# Fitting an antibody Fv to an actinomycete response regulator

A valine on a short loop between two helices offers a hydrophobic foothold amid charged side chains. It lies in the middle of the site considered here, on a two-component system response regulator from Actinomycetes, of which the sequence shown may be a single domain.

Target: MTALHRVADGGTAIDPEVVAQLFARTRPDNNLDRLSPRGRVVLALMAEGLGNTAVAERLVVTEGAVHKHIRNIFAKLGLAPTDRTDRRVAAVLHYLDDAQRRA

Starting Fv: VH: EVQLVESGAEVKKPGSSVKVSCKASGGTLSNYIVTWVRQAPGQGLEWVGGFVPKRGIGNYAQKFQGRVTITADESTSTAYMELTSLTSEDTAVYYCARLALSYSDTTDPWGQGTLVTVSS VL: DIQLTQSPSSLSASVGDRVTITCQASQDIHDSLNWYQQKPGKAPNLLIYDASKLHTGVPSRFRGSGSGTDFTFTISSLQPEDIATYYCQQLAWPPFTFGQGTRLEIK

A model of the two together, with the target as the first chain:
């Protein structure tokens, strides 16, 4: 919940588009097994609420490399290019849901 | 125009340490990844490590892990690489470079290189 | 670690020839690949970054292409000053490994 509120960036009612993305997570083609180990590391840092600069600094890579990793995460999770905030929130929700299932 | 000026050549005995410097003249190391790359005589380029001065975070190639430390002094725009427990296999030219955090993957400029010779 | 394999290890060509060098990554690195020229006794010079982008001041006869794991570096018309060793480097993930290099000689 805390990570979701940070990513959703508002702290009021959850955006209806975010709710629609949650329903999309029940589709068979939205699964984290498609991500490489490095893609999973980047997604985990996004779920901590880190922006691209902070991810780059943590990993000792450039912001350009981070951007390319994030774009690849969206492609592998089947997230259409729309509002960047929506795709990022959807990717983090997939991560958090997968973490719960593995617990 | 920024130039990276490295310290002079060093001759070292096995088992000792070396500390080379890299000064950014006409610029800064802030908002960069400071890197070291070495080249043994007649050999290819080998990445040693990188360091983010802004965060104090380093990442080093596995073969150097535990023997190498990269640091930076932002007040003097100077980075340092210290390599310990030297062997003859560490004889190489050591190049510093900087990689802009906000720029696409450019490594410009490079230092002129520091020759480190390890012999008994 | 991400391994980069360059081919060929060396080649000789005549002035005016088209020269092609390849670099293959062991993992997907998107387009996070640089090409360098190194002349004897000198530091490497960046030629190409992000697989295909020409660095400022680099002559247009140098070209890079590719993405993912397979990359190509081309000199469209070889000049005498192009005698050097050429290296690819991946910058997707540390350690930022290099290819083994390609030594280019003029016939």
């Amino acid at each position: 919940m805390t990570a979701l509120h940070r990513v959703a960036d508002g702290g009021t009612a959850i955006d209806p588009e975010v709710v629609a993305q949650l329903f999309a997570r029940t589709r068979p083609d939205n699964n984290l097994d498609r991500l490489s180990p490095r893609g999973r590391v980047v997604l985990a840092l996004m779920a901590e609420g880190l922006g691209n600069t902070a991810v780059a600094e943590r990993l000792v890579v450039t912001e350009g490399a981070v951007h390319k990793h994030i774009r690849n995460i969206f492609a592998k999770l089947g997230l259409a290019p729309t509002d960047r905030t929506d795709r990022r929130v959807a990717a983090v929700l997939h991560y958090l849901d997968d973490a719960q299932r593995r617990a | 125009e920024v130039q990276l000026v490295e310290s002079g050549a060093e001759v070292k005995k096995p088992g000792s340490s070396v500390k080379v410097s890299c000064k950014a003249s006409g610029g800064t190391l802030s908002n960069y990844i400071v890197t070291w790359v070495r080249q043994a005589p007649g050999q290819g380029l080998e990445w040693v490590g990188g360091f983010v001065p802004k965060r104090g975070i380093g990442n080093y190639a596995q073969k150097f892990q535990g023997r190498v430390t990269i640091t930076a002094d932002e007040s003097t725009s100077t980075a340092y690489m210290e390599l310990t427990s030297l062997t003859s296999e560490d004889t190489a030219v050591y190049y510093c470079a900087r990689l802009a955090l906000s720029y696409s993957d450019t490594t410009d400029p490079w230092g002129q290189g520091t020759l480190v010779t390890v012999s008994s | 670690d991400i391994q980069l394999t360059q081919s060929p290890s060396s080649l000789s060509a005549s002035v005016g020839d088209r020269v092609t060098i390849t670099c293959q990554a062991s993992q997907d690195i998107h387009d996070s690949l640089n090409w360098y020229q190194q002349k004897p006794g000198k530091a490497p010079n960046l030629l190409i970054y992000d697989a295909s982008k020409l660095h400022t001041g680099v002559p247009s006869r140098f070209r890079g292409s590719g993405s993912g794991t397979d990359f190509t570096f081309t000199i469209s018309s070889l000049q005498p000053e192009d005698i050097a060793t050429y290296y690819c480097q991946q910058l997707a993930w540390p350690p930022f490994t290099f290819g083994q290099g390609t030594r280019l000689e003029i016939k």

Nothing here has been measured: all structures and effects on binding are computed predictions. Antibody residues carry the prefix VH or VL, and residues without a prefix belong to the target. Numbering is sequential along each chain.

In the starting model, the loop residues Val60 and Val61 are surrounded by VH Ile33, VH Val52, VH Ile57, VH Asn59, VL Pro94 and VL Phe96. On one flank, Glu57 forms salt bridges with VH Lys54 and VH Arg55. On the other, Lys68 pairs with VL Asp31, VL Asp50 and VH Asp105. CDR-H3 meets Thr62 and Glu63, while VL Trp93 lies against Arg38, Val41, Val42, Leu59 and His69.

Each candidate is compared with its parent, the best design up to that point.

## Candidate 1: VH Ser102Ala

The VH Ser102Ala variant seems, by prediction, to bind about as strongly as the parent. This CDR-H3 serine only grazes Glu63, and alanine does the same. The hydroxyl appears to contribute little, and the parent is kept.

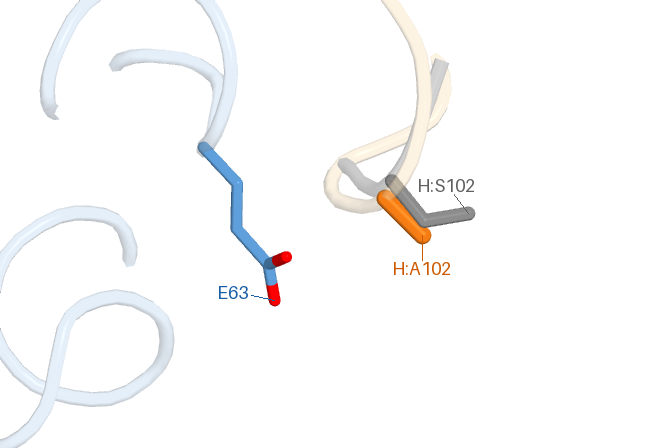
VH Ser102Ala beside target Glu63, with the old side chain in gray, the new one in orange and the target in blue. The close-ups each come from a single predicted structure, whose polar contacts are dashed; the text goes by what most predictions agree on, which may be fewer bonds.

## Candidate 2: VH Leu99Gln

For VH Leu99Gln, the predicted change in binding is a decrease. Both side chains rest against Thr62 from CDR-H3, so the contact survives but its chemistry changes. Leucine plausibly suits the threonine's methyl group, whereas a partly buried amide gives up water without finding a new hydrogen bond. Leucine stays.

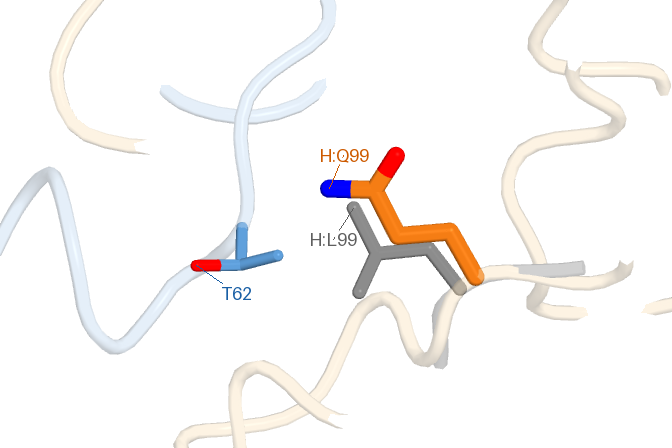
VH Leu99Gln with target Thr62.

## Candidate 3: VL Trp93Asp/Pro94Trp

If VL Trp93Asp/Pro94Trp is made, predicted binding is much poorer. In the parent, these CDR-L3 residues cover Val61 and the largely hydrophobic patch around Val41, Val42 and Leu59. The variant cannot be placed reliably on the target. Putting a small anion where an indole lay is a likely cause, but the bulky replacement for proline could also be responsible.

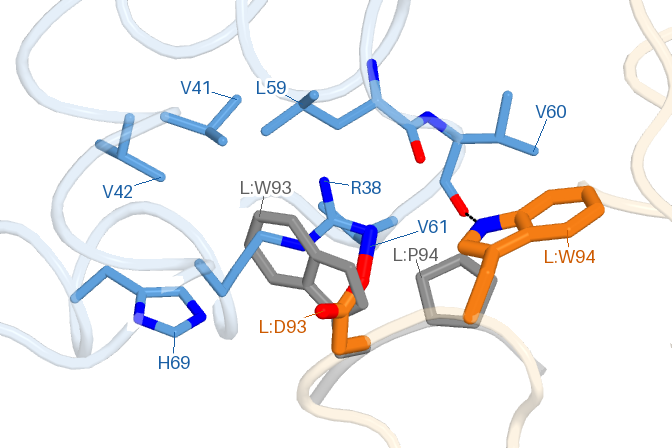
VL Trp93Asp/Pro94Trp with target Arg38, Val41, Val42, Leu59, Val60, Val61 and His69.

## Candidate 4: VL Phe96Tyr

VL Phe96Tyr leaves predicted binding essentially as it is. The CDR-L3 ring still lies against Val61, and tyrosine adds a hydrogen bond to the backbone of Val60. That bond may merely repay the cost of removing water from the hydroxyl. The parent keeps its phenylalanine.

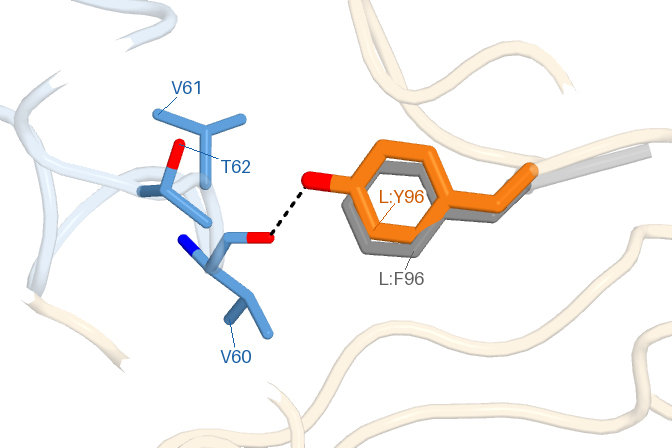
VL Phe96Tyr with target Val60, Val61 and Thr62.

## Candidate 5: VH Gly50Tyr

Relative to the parent, VH Gly50Tyr makes the Fv a far poorer predicted binder. The glycine, in CDR-H2, makes only glancing contact with Val60, and with tyrosine no dependable complex emerges. What looks like a gap to fill may be clearance that the target loop needs.

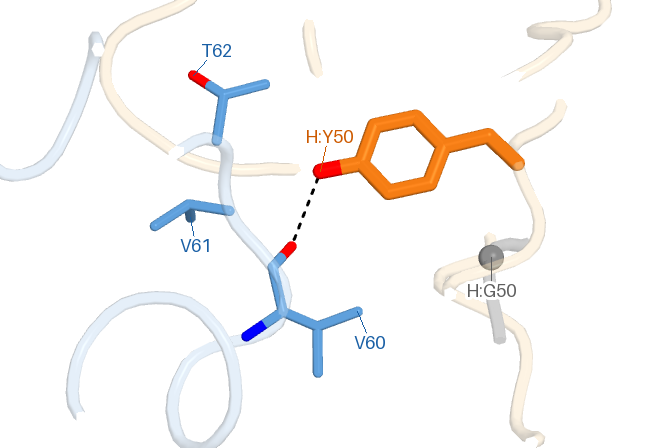
VH Gly50Tyr with target Val60, Val61 and Thr62.

## Candidate 6: VH Ser102Asp/VL Pro94Asp

Introducing VH Ser102Asp/VL Pro94Asp is expected to weaken binding sharply. The serine lies near Glu63 and the proline against Val61, but the variant's orientation on the target is uncertain. One new carboxylate would approach a like charge and the other a hydrophobic surface. Either could be costly, and this pair cannot separate them.

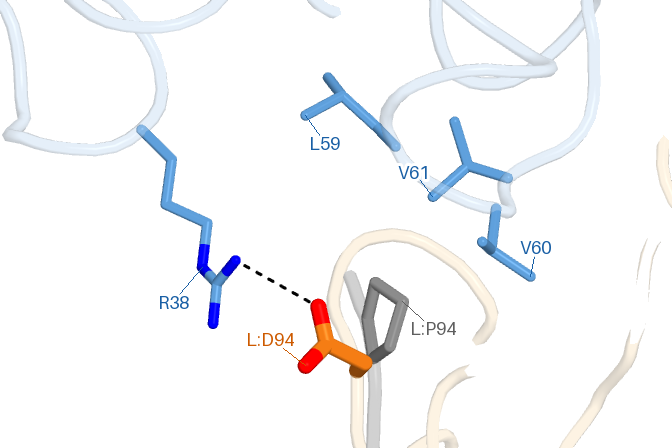
The VL Pro94Asp mutation with target Arg38, Leu59, Val60 and Val61.

## Candidate 7: VH Gly50Leu

The VH Gly50Leu variant appears to bind far less strongly than the parent in the prediction. Leucine is chemically a good partner for Val60, which the glycine just brushes, yet the model finds no convincing arrangement. As with tyrosine, lack of room is a reasonable inference.

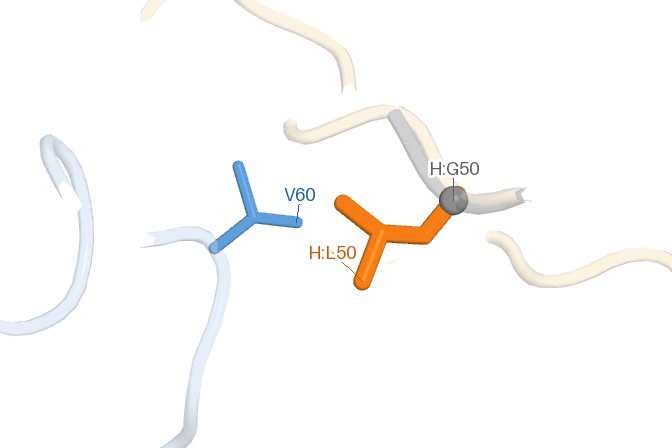
VH Gly50Leu laid onto the parent's pose, with target Val60.

## Candidate 8: VH Ser102Glu

The computed effect of VH Ser102Glu is a decrease in binding. Like serine, glutamate makes only marginal contact with Glu63. Charges act at a distance, however, so repulsion could explain why glutamate is penalized where alanine is not. Serine remains.

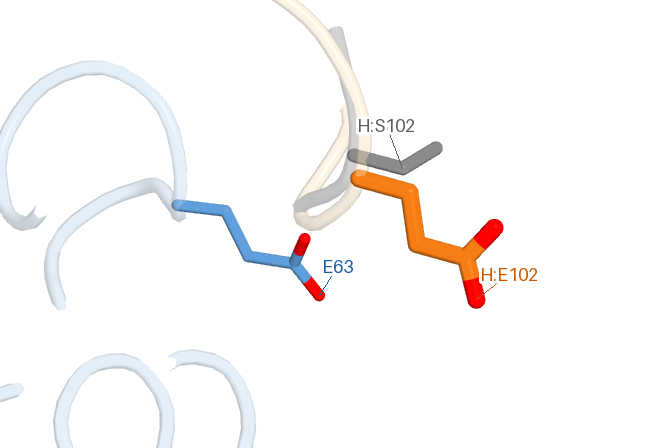
VH Ser102Glu with target Glu63.

## Candidate 9: VL Ala92Pro

With VL Ala92Pro, the model indicates that binding is likely to be much poorer. This CDR-L3 position forms a backbone hydrogen bond to His69 both before and after, so the contacts do not explain the loss. Proline may strain the loop that presents the neighboring VL Trp93.

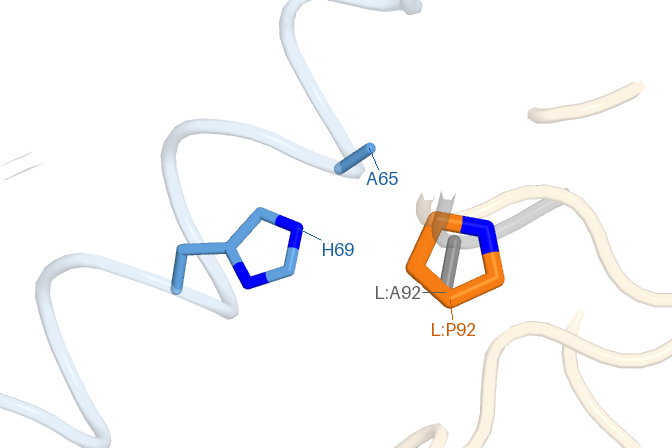
VL Ala92Pro with target Ala65 and His69.

## Candidate 10: VH Gly50Asn/Lys54Leu

VH Gly50Asn/Lys54Leu greatly weakens predicted binding. These CDR-H2 mutations add a side chain beside Val60 and remove a cation that pairs with Glu57, and the resulting complex is too uncertain to interpret. The earlier changes at VH Gly50 suggest that asparagine alone could be enough, so the lysine's own worth remains unknown.

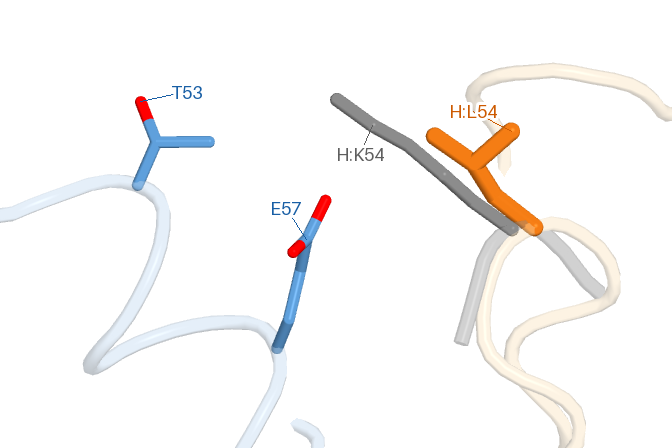
The VH Lys54Leu mutation with target Thr53 and Glu57.

## Candidate 11: VL Asp31Tyr/Ala92Gln

Compared with the parent, VL Asp31Tyr/Ala92Gln gives a much poorer predicted binder. In the parent, the CDR-L1 aspartate forms a salt bridge with Lys68 and the alanine's backbone bonds to His69. The variant has no well-defined binding mode. Lost charge pairing and crowding near His69 are both possible causes.

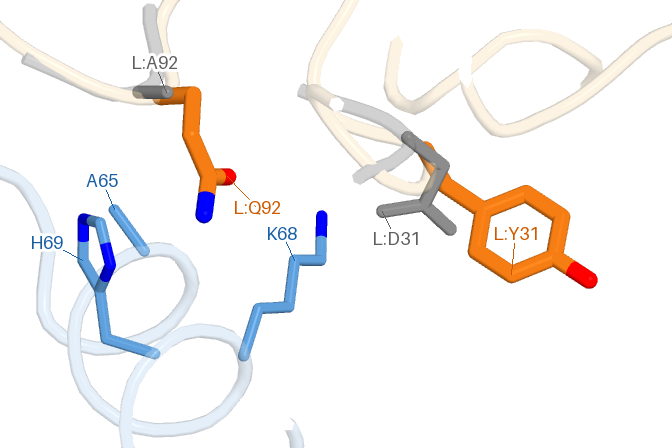
VL Asp31Tyr/Ala92Gln with target Ala65, Lys68 and His69.

## Candidate 12: VH Arg55Leu

If VH Arg55Leu is introduced, binding is predicted to weaken greatly. Arginine in CDR-H2 both lies against Glu57 and forms a salt bridge with it, while leucine preserves only the packing. This single mutation suggests that the charge pairing matters, even with VH Lys54 still present. The starting design remains the parent.

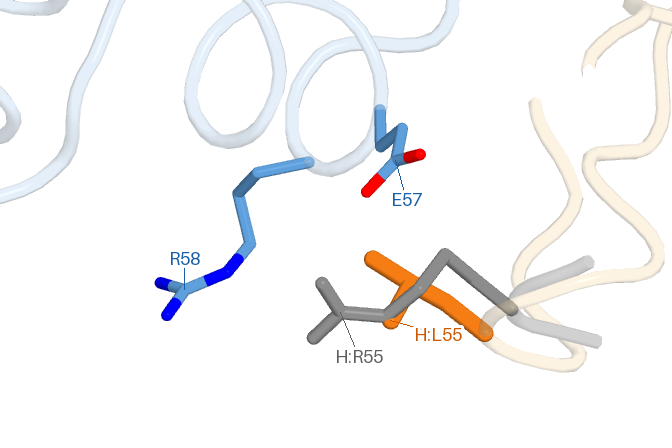
VH Arg55Leu with target Glu57 and Arg58.

## Candidate 13: VH Tyr103Pro

The VH Tyr103Pro variant seems, in the model, to bind more strongly than the parent. Tyrosine has no consistent contact with the target, whereas proline settles against Glu63. Elsewhere, VH Asp105 loses its hydrogen bond to Thr62 and its salt bridge with Lys68, and VL Ser32 loses its hydrogen bond to Lys68.

Proline restricts the backbone and may hold CDR-H3 in a favorable shape, which could outweigh those lost polar bonds. This candidate becomes the parent.

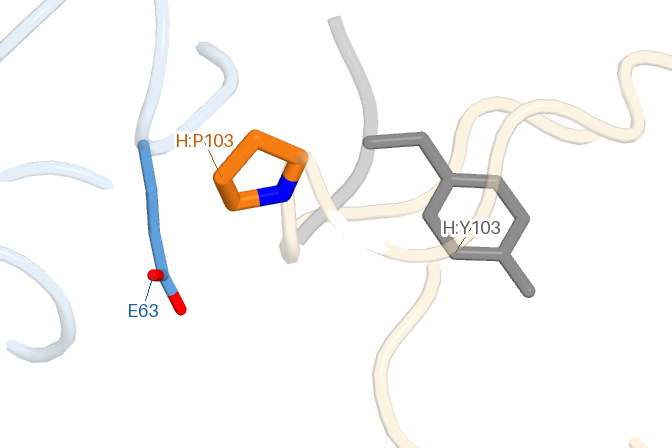
VH Tyr103Pro with target Glu63.

## Candidate 14: VH Gly58Ala/VL His30Phe

For VH Gly58Ala/VL His30Phe, the predicted change in binding is an increase. In CDR-H2, alanine only skims Val60, as glycine does. In CDR-L1, the parent's histidine lies against Lys68 and Asn72, and phenylalanine also reaches His69. The hydrogen bond from VL Ser32 to Lys68 returns.

A nonpolar ring may fit better along the lysine's aliphatic stem and the target histidine, while alanine may steady CDR-H2. Neither mutation is tested alone, so the credit belongs to the pair. Both are carried into the new parent.

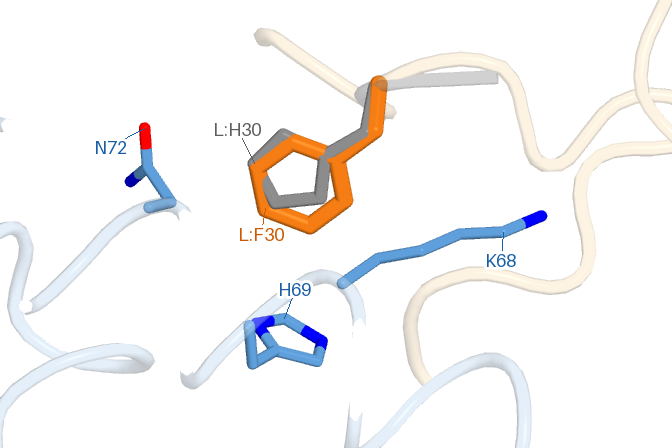
The VL His30Phe mutation with target Lys68, His69 and Asn72.

## Candidate 15: VH Val52His/VL Phe96Leu

If VH Val52His/VL Phe96Leu is made, binding is expected to be far poorer. In CDR-H2, histidine keeps the valine's contact with Glu57 but loses Val60, while the CDR-L3 leucine scarcely reaches Val61. VH Ile33 gains contact with Thr62, but VH Leu99 no longer packs there, nor VH Lys54 against Glu57. Both mutations loosen the fit around the target's valines, which may explain their joint cost. The parent is retained.

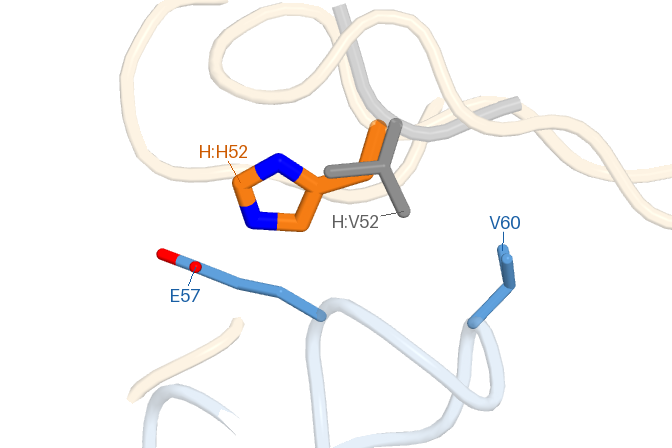
The VH Val52His mutation with target Glu57 and Val60.

## Candidate 16: VH Gly50Val

VH Gly50Val markedly weakens computed binding. Valine makes full contact with Val60, which glycine only approaches, but VH Lys54 loses its packing against Glu57. Added bulk may therefore displace CDR-H2 or the target, an explanation that also fits tyrosine, leucine and asparagine here. Glycine stays.

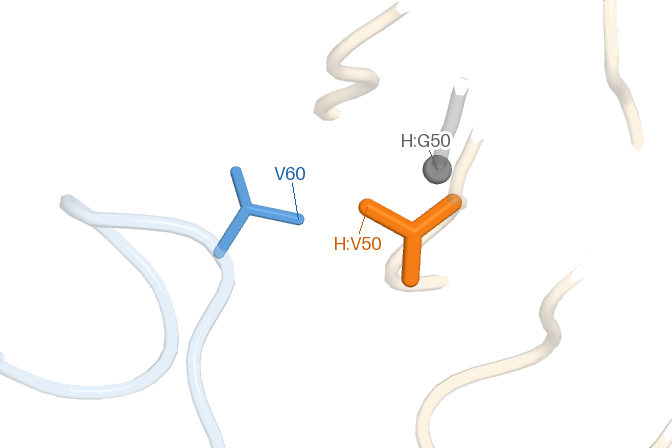
VH Gly50Val with target Val60.

## Candidate 17: VH Ala100Ser

Relative to the parent, VH Ala100Ser yields a roughly equivalent predicted binder. Either residue sits in CDR-H3 at the fringe of Thr62, and VH Ile33 picks up a contact with that threonine in the variant. The position apparently tolerates a small polar group without benefit, so alanine is kept.

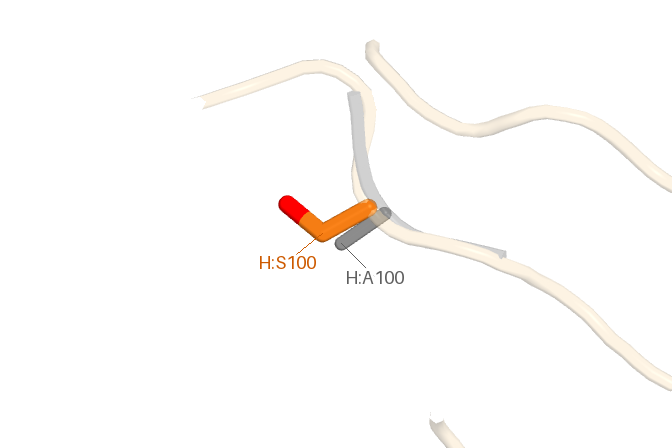
VH Ala100Ser, with no target residue close enough to be drawn.

## Candidate 18: VH Ser102Asn

With VH Ser102Asn introduced, binding is predicted to stay about the same. Asparagine, like serine, hardly meets Glu63. Its tolerance supports the inference that negative charge is the difficulty at this position, since asparagine resembles aspartate but is neutral. The parent is unchanged.

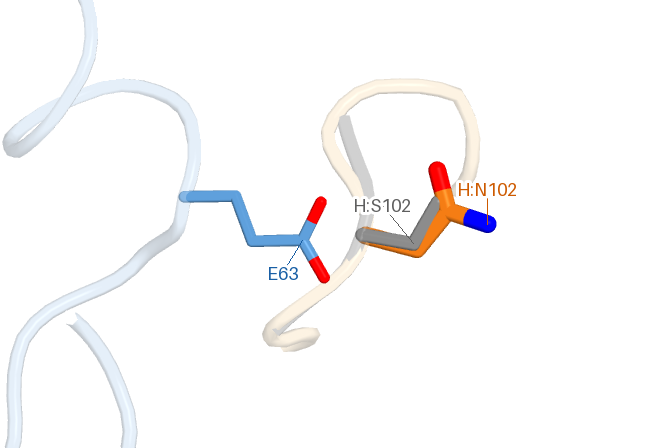
VH Ser102Asn with target Glu63.

## The resulting design

The best design is candidate 14, which differs from the start by VH Gly58Ala/Tyr103Pro and VL His30Phe. It is predicted to bind far better than the starting Fv, and its interface is modelled with confidence.

Final Fv: VH: EVQLVESGAEVKKPGSSVKVSCKASGGTLSNYIVTWVRQAPGQGLEWVGGFVPKRGIANYAQKFQGRVTITADESTSTAYMELTSLTSEDTAVYYCARLALSPSDTTDPWGQGTLVTVSS VL: DIQLTQSPSSLSASVGDRVTITCQASQDIFDSLNWYQQKPGKAPNLLIYDASKLHTGVPSRFRGSGSGTDFTFTISSLQPEDIATYYCQQLAWPPFTFGQGTRLEIK

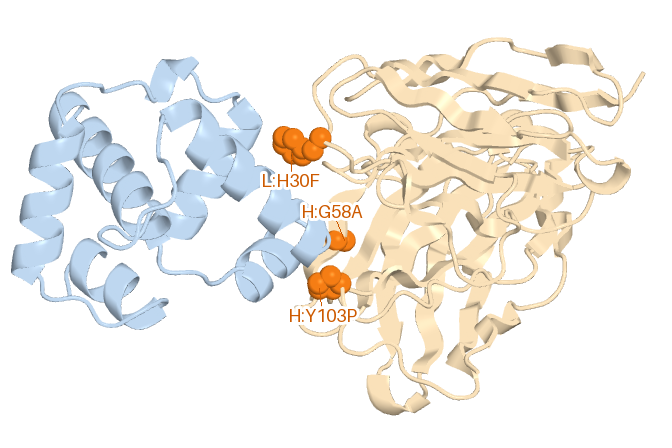
The final complex, with the target in pale blue, the Fv in pale orange and the side chains that differ from the start as orange spheres.

## What the target asks of a binder

The predictions favor a close, largely nonpolar fit around Val60 and Val61, supplied by VH Ile33, VH Val52, VL Pro94 and an aromatic ring at VL 96, with glycine left at VH 50. Leucine is preferred to glutamine at VH 99, against Thr62. VL Trp93 covers the patch around Val41, Val42 and Leu59 and appears worth keeping, although it is changed only as part of a pair.

On the flanks, the models favor complementary charge. Glu57 takes cations, with the clearest evidence for VH Arg55 and less for VH Lys54. Lys68 is held by VL Asp31, VL Asp50 and VL Ser32, whose separate contributions are untested. The predicted gains come from proline at VH 103 and from phenylalanine at VL 30 together with alanine at VH 58.

The predictions argue against bulk at VH 50, negative charge at VH 102 near Glu63, proline at VL 92 and loss of the cation at VH 55. An added contact or hydrogen bond is favored only if it repays its cost and leaves the surrounding fit intact.